Substitutions in a minibinder against a bacterial ferredoxin subunit

The target is the ferredoxin subunit of nitrite reductase and ring-hydroxylating dioxygenase from Hyphomicrobiales, or possibly one domain of it.

Target sequence: MRTMTVNWIGLCRLDDLPGDGMYAYEVGSKKLAVYLLDGKVYATDNVCTHAFALLTDGWLEDGLVECPLHGAQFDVTTGAVVRGPADCAVPVFETRIRDGLIEVRIDD

Starting minibinder, 94 residues: MKVELVKFEDDGEDYIARITLLELPGGMASLSLRLFRPDEDGEPDEDNLVISATMKNPESKLDSAVNAIFYALLNVISEESAEDLRDEMKEFIQ

The site centres on the target strand from Tyr23 to Val27, together with the nearby stretch from Ile9 to Pro18 and the helical residues Thr56 and Asp57. In the starting design, the binder's fourth strand pairs with that target strand through backbone hydrogen bonds, while its first helix lies against target residues from Gly10 to Asp16.

All structures and effects described here are computed predictions, not measurements. Each mutant is made from the running best, initially the starting design, and every substitution is in the binder.

Mutant 1. Problem: Can you tell me what Val50→Tyr/Lys56→Val does to predicted affinity for the target? Solution: It lowers it sharply. In the fourth strand, binder Val50 makes a backbone hydrogen bond with target Gly28, while Lys56 bonds to the backbone of target Thr56 and forms a salt bridge with Asp57. The mutant cannot be placed reliably on the target. Valine cannot form that salt bridge, and tyrosine may be too bulky, but their effects are not separated.

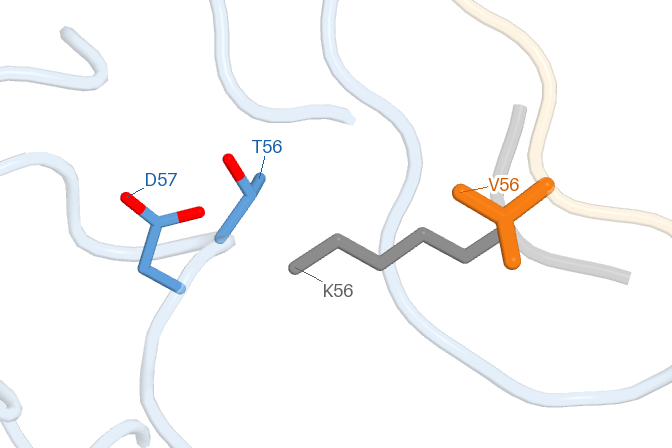
Lys56→Val near target Thr56 and Asp57, with the old side chain in gray, the new one in orange and target residues in blue. These views use one predicted model apiece and draw its polar contacts as dashes; the text follows the consensus of the predictions, so the two can differ.

Mutant 2. Problem: How does Asn75→Asp stack up against the running best on binding? Solution: It is predicted to fall far behind. Binder Asn75, in the first helix, rests on target Gly10 and hydrogen-bonds to its backbone. With aspartate, no dependable binding arrangement emerges. The shape is similar, so the likely cause is the loss of the amide's hydrogen-bond donor or the added negative charge.

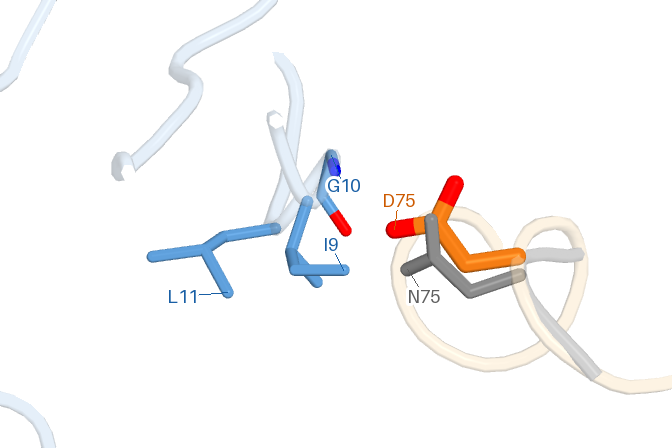
Asn75→Asp laid onto the earlier design's pose, beside target Ile9, Gly10 and Leu11.

Mutant 3. Problem: Is binding better after Ala68→Trp, or not? Solution: No, it is predicted to be much worse. Binder Ala68 sits on the first helix against target Cys12. The mutant's position on the target is uncertain, but a space that suits a methyl group probably cannot hold an indole ring.

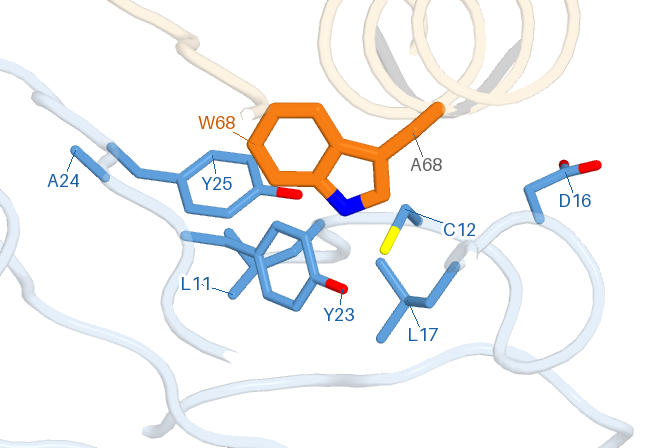
Ala68→Trp laid onto the earlier design's pose, among target residues including Cys12, Leu17 and Tyr25.

Mutant 4. Problem: Should I expect Ile51→Phe to boost binding? Solution: No, expect a decline. Binder Ile51, in the fourth strand, makes a hydrophobic contact with target Val27. Phenylalanine is also hydrophobic, but its longer, flat side chain may fit less well. The modelled complex is too uncertain to show its contacts.

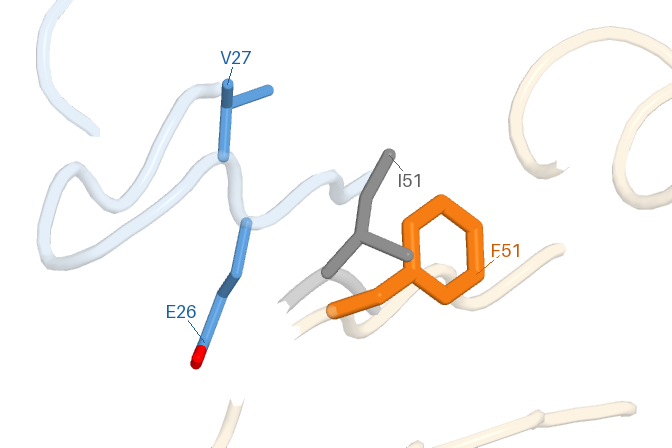
Ile51→Phe beside target Glu26 and Val27.

Mutant 5. Problem: What does Ser60→Gly/Ser64→Asn do to the strength of the complex? Solution: It strengthens it in the prediction, and this mutant becomes the running best. Binder Ser64, in the first helix, only grazes target Asp16, whereas the longer asparagine settles against it. Loop position 60 has no steady contact before or after. Elsewhere, binder Ala53 gains contact with target Tyr23, and binder Met55 with target Leu17 and Pro18. Binder Arg34 loses its salt bridge to target Glu26, and binder Asn57 its packing against target Pro18. Asparagine's reach, glycine's flexibility or both could explain the gain.

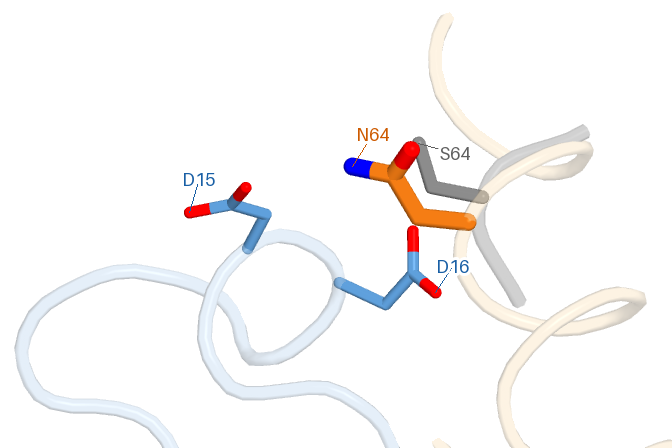
Ser64→Asn beside target Asp15 and Asp16.

Mutant 6. Problem: What happens to affinity for the target with Met55→Phe? Solution: Predicted affinity drops steeply. Binder Met55 reaches from the fourth strand into a hydrophobic patch formed by target Leu17, Pro18 and Tyr23. The mutant has no well-defined placement, which suggests that a rigid ring cannot follow the contours that flexible methionine does.

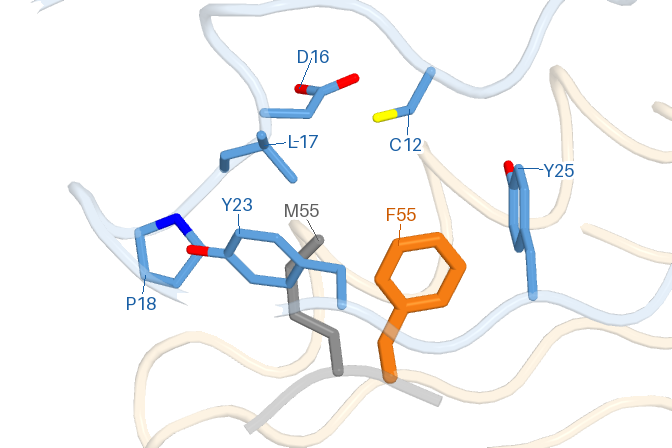
Met55→Phe among target residues including Leu17, Pro18, Tyr23 and Tyr25.

Mutant 7. Problem: How does Thr54→Tyr compare with the running best on binding? Solution: It comes in behind, by prediction. Binder Thr54 pairs its backbone with that of target Ala24. Tyrosine instead packs against target Ala24 and Thr56 and makes hydrogen bonds to Thr56, including to its backbone. Binder Arg34 regains its salt bridge to target Glu26, while binder Ala53 loses target Tyr23. The new contacts may not repay the lost backbone bond, which strand-favoring threonine plausibly supports.

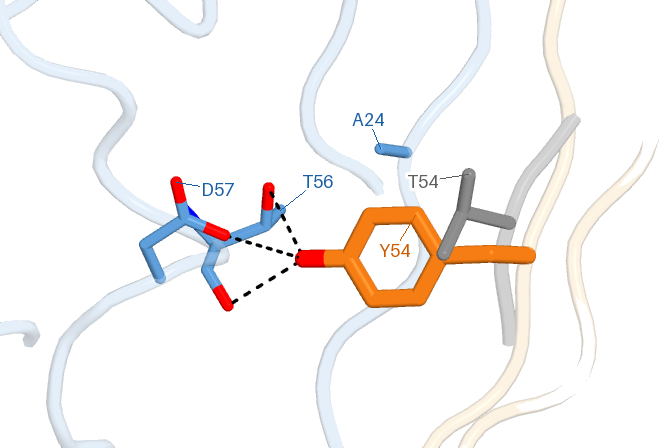
Thr54→Tyr with target Ala24, Thr56 and Asp57.

Mutant 8. Problem: Does binding improve after Thr54→Leu, or not? Solution: No, computed binding is far worse. The mutant finds no reliable position, so the fate of the backbone bond to target Ala24 is unknown. Like tyrosine, leucine lacks threonine's branch at the beta carbon, which may help hold the strand in shape. It also has no hydroxyl to offer compensating bonds.

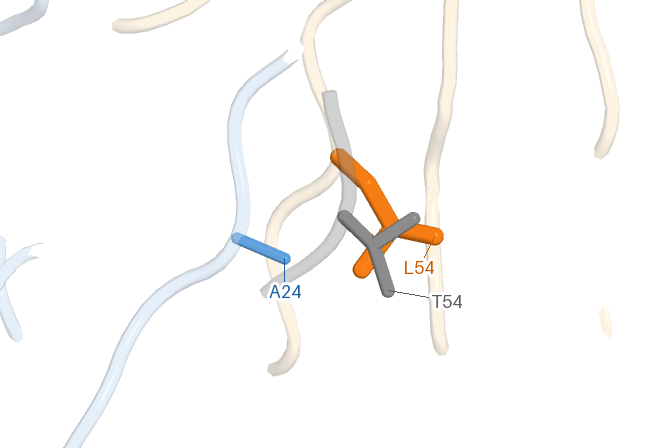
Thr54→Leu beside target Ala24.

Mutant 9. Problem: Should I expect tighter binding from Thr54→Phe/Asn64→Arg? Solution: No, expect a large decline. Binder Thr54 pairs with target Ala24 and binder Asn64 touches target Asp16, but the replacements' contacts cannot be trusted. Although arginine might seem suited to an acidic neighbor, its own effect is hidden here. The other results at position 54 make phenylalanine a plausible culprit.

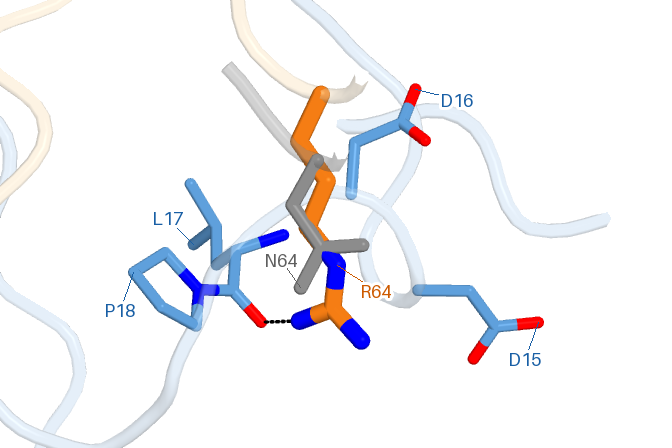
Asn64→Arg near target Asp15, Asp16, Leu17 and Pro18.

Mutant 10. Problem: What does Asn57→Thr do to the strength of the complex? Solution: It is predicted to strengthen it greatly, and the mutant becomes the running best. Binder Asn57 only brushes target Pro18, whereas threonine packs against it. Binder Lys61 also regains Pro18, and Arg34 its salt bridge to target Glu26. Binder Met55 trades target Leu17 and Pro18 for Tyr25, and binder Ala53 loses target Tyr23. Threonine's methyl group probably suits the nonpolar proline ring, and its branching may steady the fourth strand.

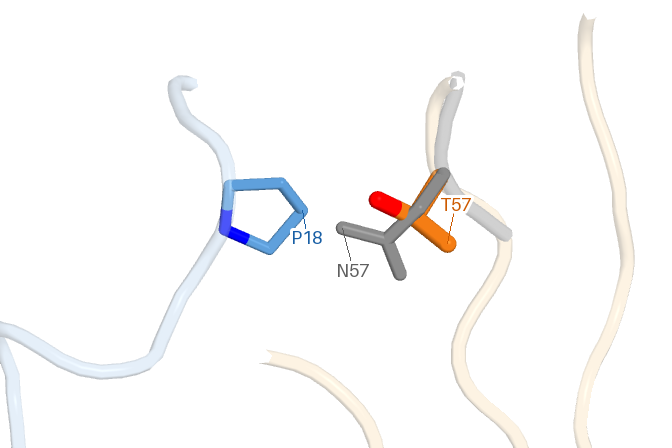
Asn57→Thr beside target Pro18.

Mutant 11. Problem: Can you tell me how Leu49→Tyr/Ala65→Thr affects affinity? Solution: It lowers predicted affinity a great deal. Binder Leu49, in a loop, lies against target Glu26. Tyrosine keeps that contact and adds a hydrogen bond, and binder Ser52 now packs against Glu26 too. In the helix, binder Ala65 grazes target Asp16, while threonine has no steady partner. These contacts do not explain so large a loss, and neither substitution is tested alone.

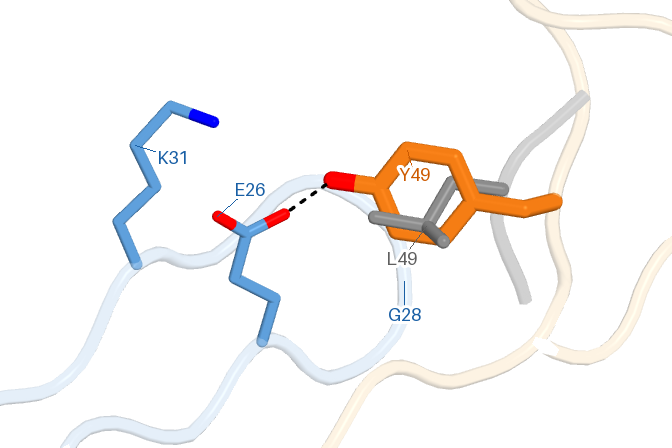
Leu49→Tyr with target Glu26, Gly28 and Lys31.

Mutant 12. Problem: How does Pro58→Gln stack up against the running best? Solution: It falls behind on predicted binding. Binder Pro58, late in the fourth strand, lightly touches target Pro18, and glutamine makes no lasting contact. Proline may contribute both that small nonpolar contact and a useful restraint on the backbone.

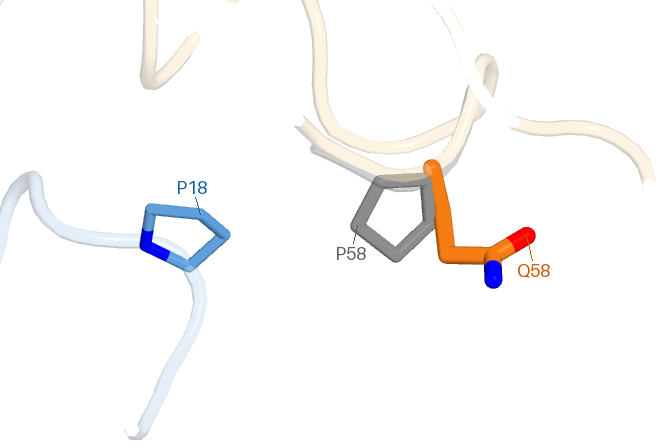
Pro58→Gln near target Pro18.

Mutant 13. Problem: Is binding better after Leu49→Lys/Ser52→Arg, or not? Solution: No, modelled binding is much worse. Binder Leu49 rests on target Glu26, and binder Ser52 hydrogen-bonds to that residue's backbone. Placing positive charges beside this glutamate yields no credible docked arrangement. Lost hydrophobic packing or disturbed strand pairing may outweigh any attraction, and either substitution could be responsible.

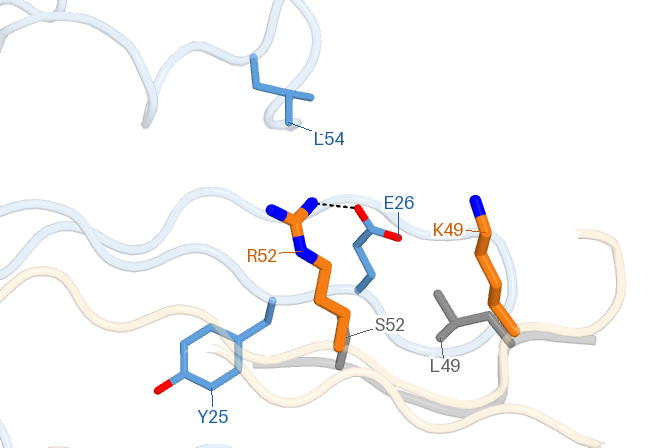
Leu49→Lys/Ser52→Arg with target Tyr25, Glu26 and Leu54.

Mutant 14. Problem: Should I expect Ile51→Phe/Asn64→Ser to boost binding? Solution: No, expect a steep decline. Binder Ile51 contacts target Val27 and binder Asn64 contacts target Asp16, but the mutant's placement is unresolved. Phenylalanine alone was unfavorable in the starting design. Returning to the shorter serine may add to the cost, though this pair does not establish it.

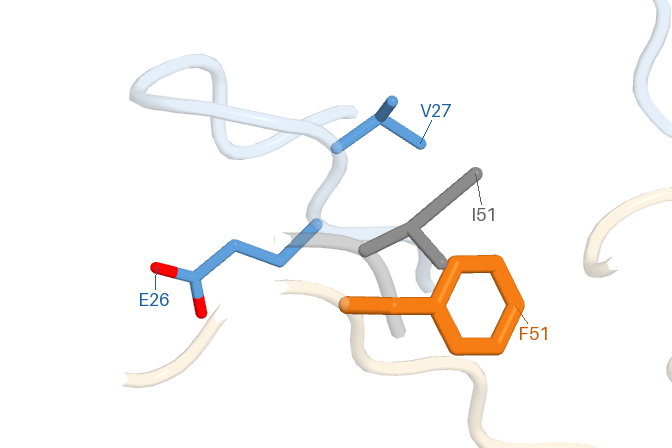
Ile51→Phe next to target Glu26 and Val27.

Mutant 15. Problem: What does Ala68→Trp do to the strength of the complex when made in the current running best? Solution: It is predicted to weaken it severely. Where binder Ala68 meets target Cys12, tryptophan again leaves the binder without a definite position. The same result in two backgrounds supports the inference that there is little room here.

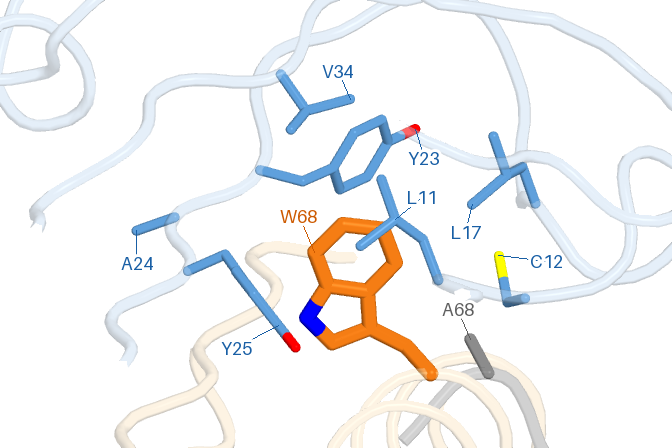
Ala68→Trp among target residues including Cys12, Tyr23, Tyr25 and Val34.

Mutant 16. Problem: What does Ile51→Val do to affinity for the target? Solution: It lowers computed affinity sharply. Binder Ile51 packs against target Val27, while valine, one carbon smaller, only skims Glu26 and Val27. Since phenylalanine also loses, this position seems to need isoleucine's particular reach and shape.

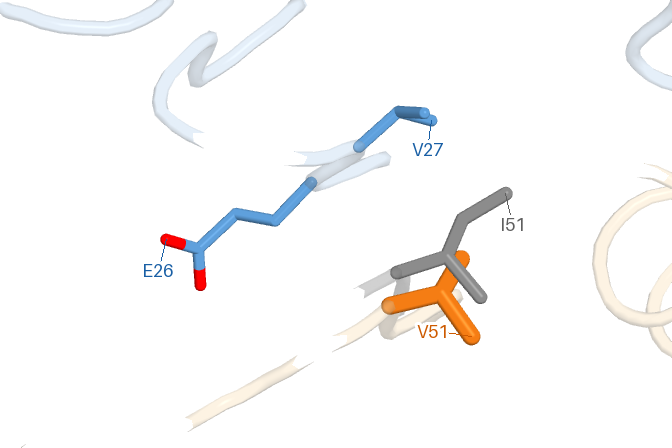
Ile51→Val beside target Glu26 and Val27.

Mutant 17. Problem: How does Val66→Ala compare with the running best on binding? Solution: It is predicted to come out ahead, and it becomes the running best. Neither residue at this first-helix position has a steady target contact, and binder Ala68 loses its packing against target Cys12, so the contacts do not explain the gain. Alanine favors helices more than valine does and may help indirectly through the binder's fold.

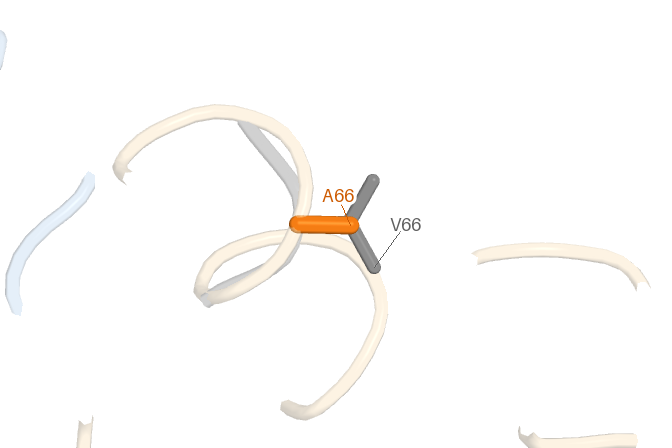
Val66→Ala, with no target residue close enough to be drawn.

The overall best design carries Asn57→Thr/Ser60→Gly/Ser64→Asn/Val66→Ala. It is predicted to bind far better than the starting design, and its interface is modelled with confidence.

Final sequence: MKVELVKFEDDGEDYIARITLLELPGGMASLSLRLFRPDEDGEPDEDNLVISATMKTPEGKLDNAANAIFYALLNVISEESAEDLRDEMKEFIQ

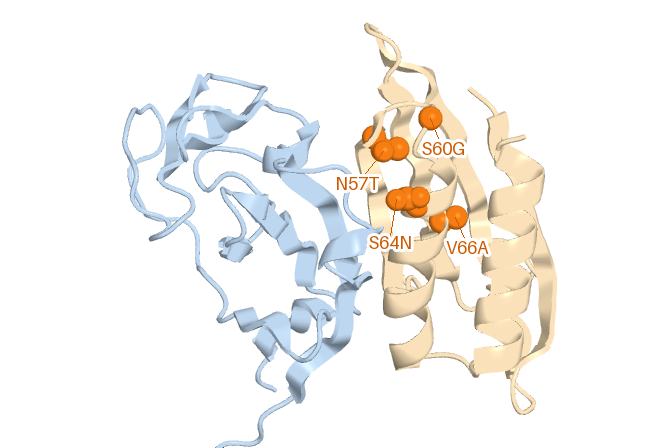
The whole final complex, with the target in pale blue, the binder in pale orange and side chains that differ from the start as orange spheres.

The predictions favor a binder that pairs a strand with the target's own. Binder Val50, Ser52 and Thr54 make backbone bonds to target Gly28, Glu26 and Ala24, respectively, and binder Lys56 bonds to the backbone of target Thr56. Between them, closely fitted nonpolar side chains carry the packing: binder Ile51 on target Val27, Ala53 on target Tyr25, and flexible Met55 on target Tyr23 and Tyr25. Threonine is preferred at binder positions 54 and 57, and proline at 58, with the last two meeting target Pro18. Binder Arg34 and Leu49 give target Glu26 a salt bridge and a packing partner.

The binder's helix supplies the rest. Tyr71 covers target Cys12, Arg13 and Leu101, Ala72 meets target Leu11 and Tyr25, and neutral Asn75 engages target Ile9 and Gly10. The predictions also favor alanine at binder positions 66 and 68, and Gly60 with Asn64 as a pair. They argue against large rings at 51, 54, 55 and 68, a shorter side chain at 51, leucine at 54, glutamine at 58 and a negative charge at 75. Extra hydrogen bonds or complementary charges along the paired strand bring no predicted benefit in the mutants tried, so the favored course is to preserve its pairing and close fit.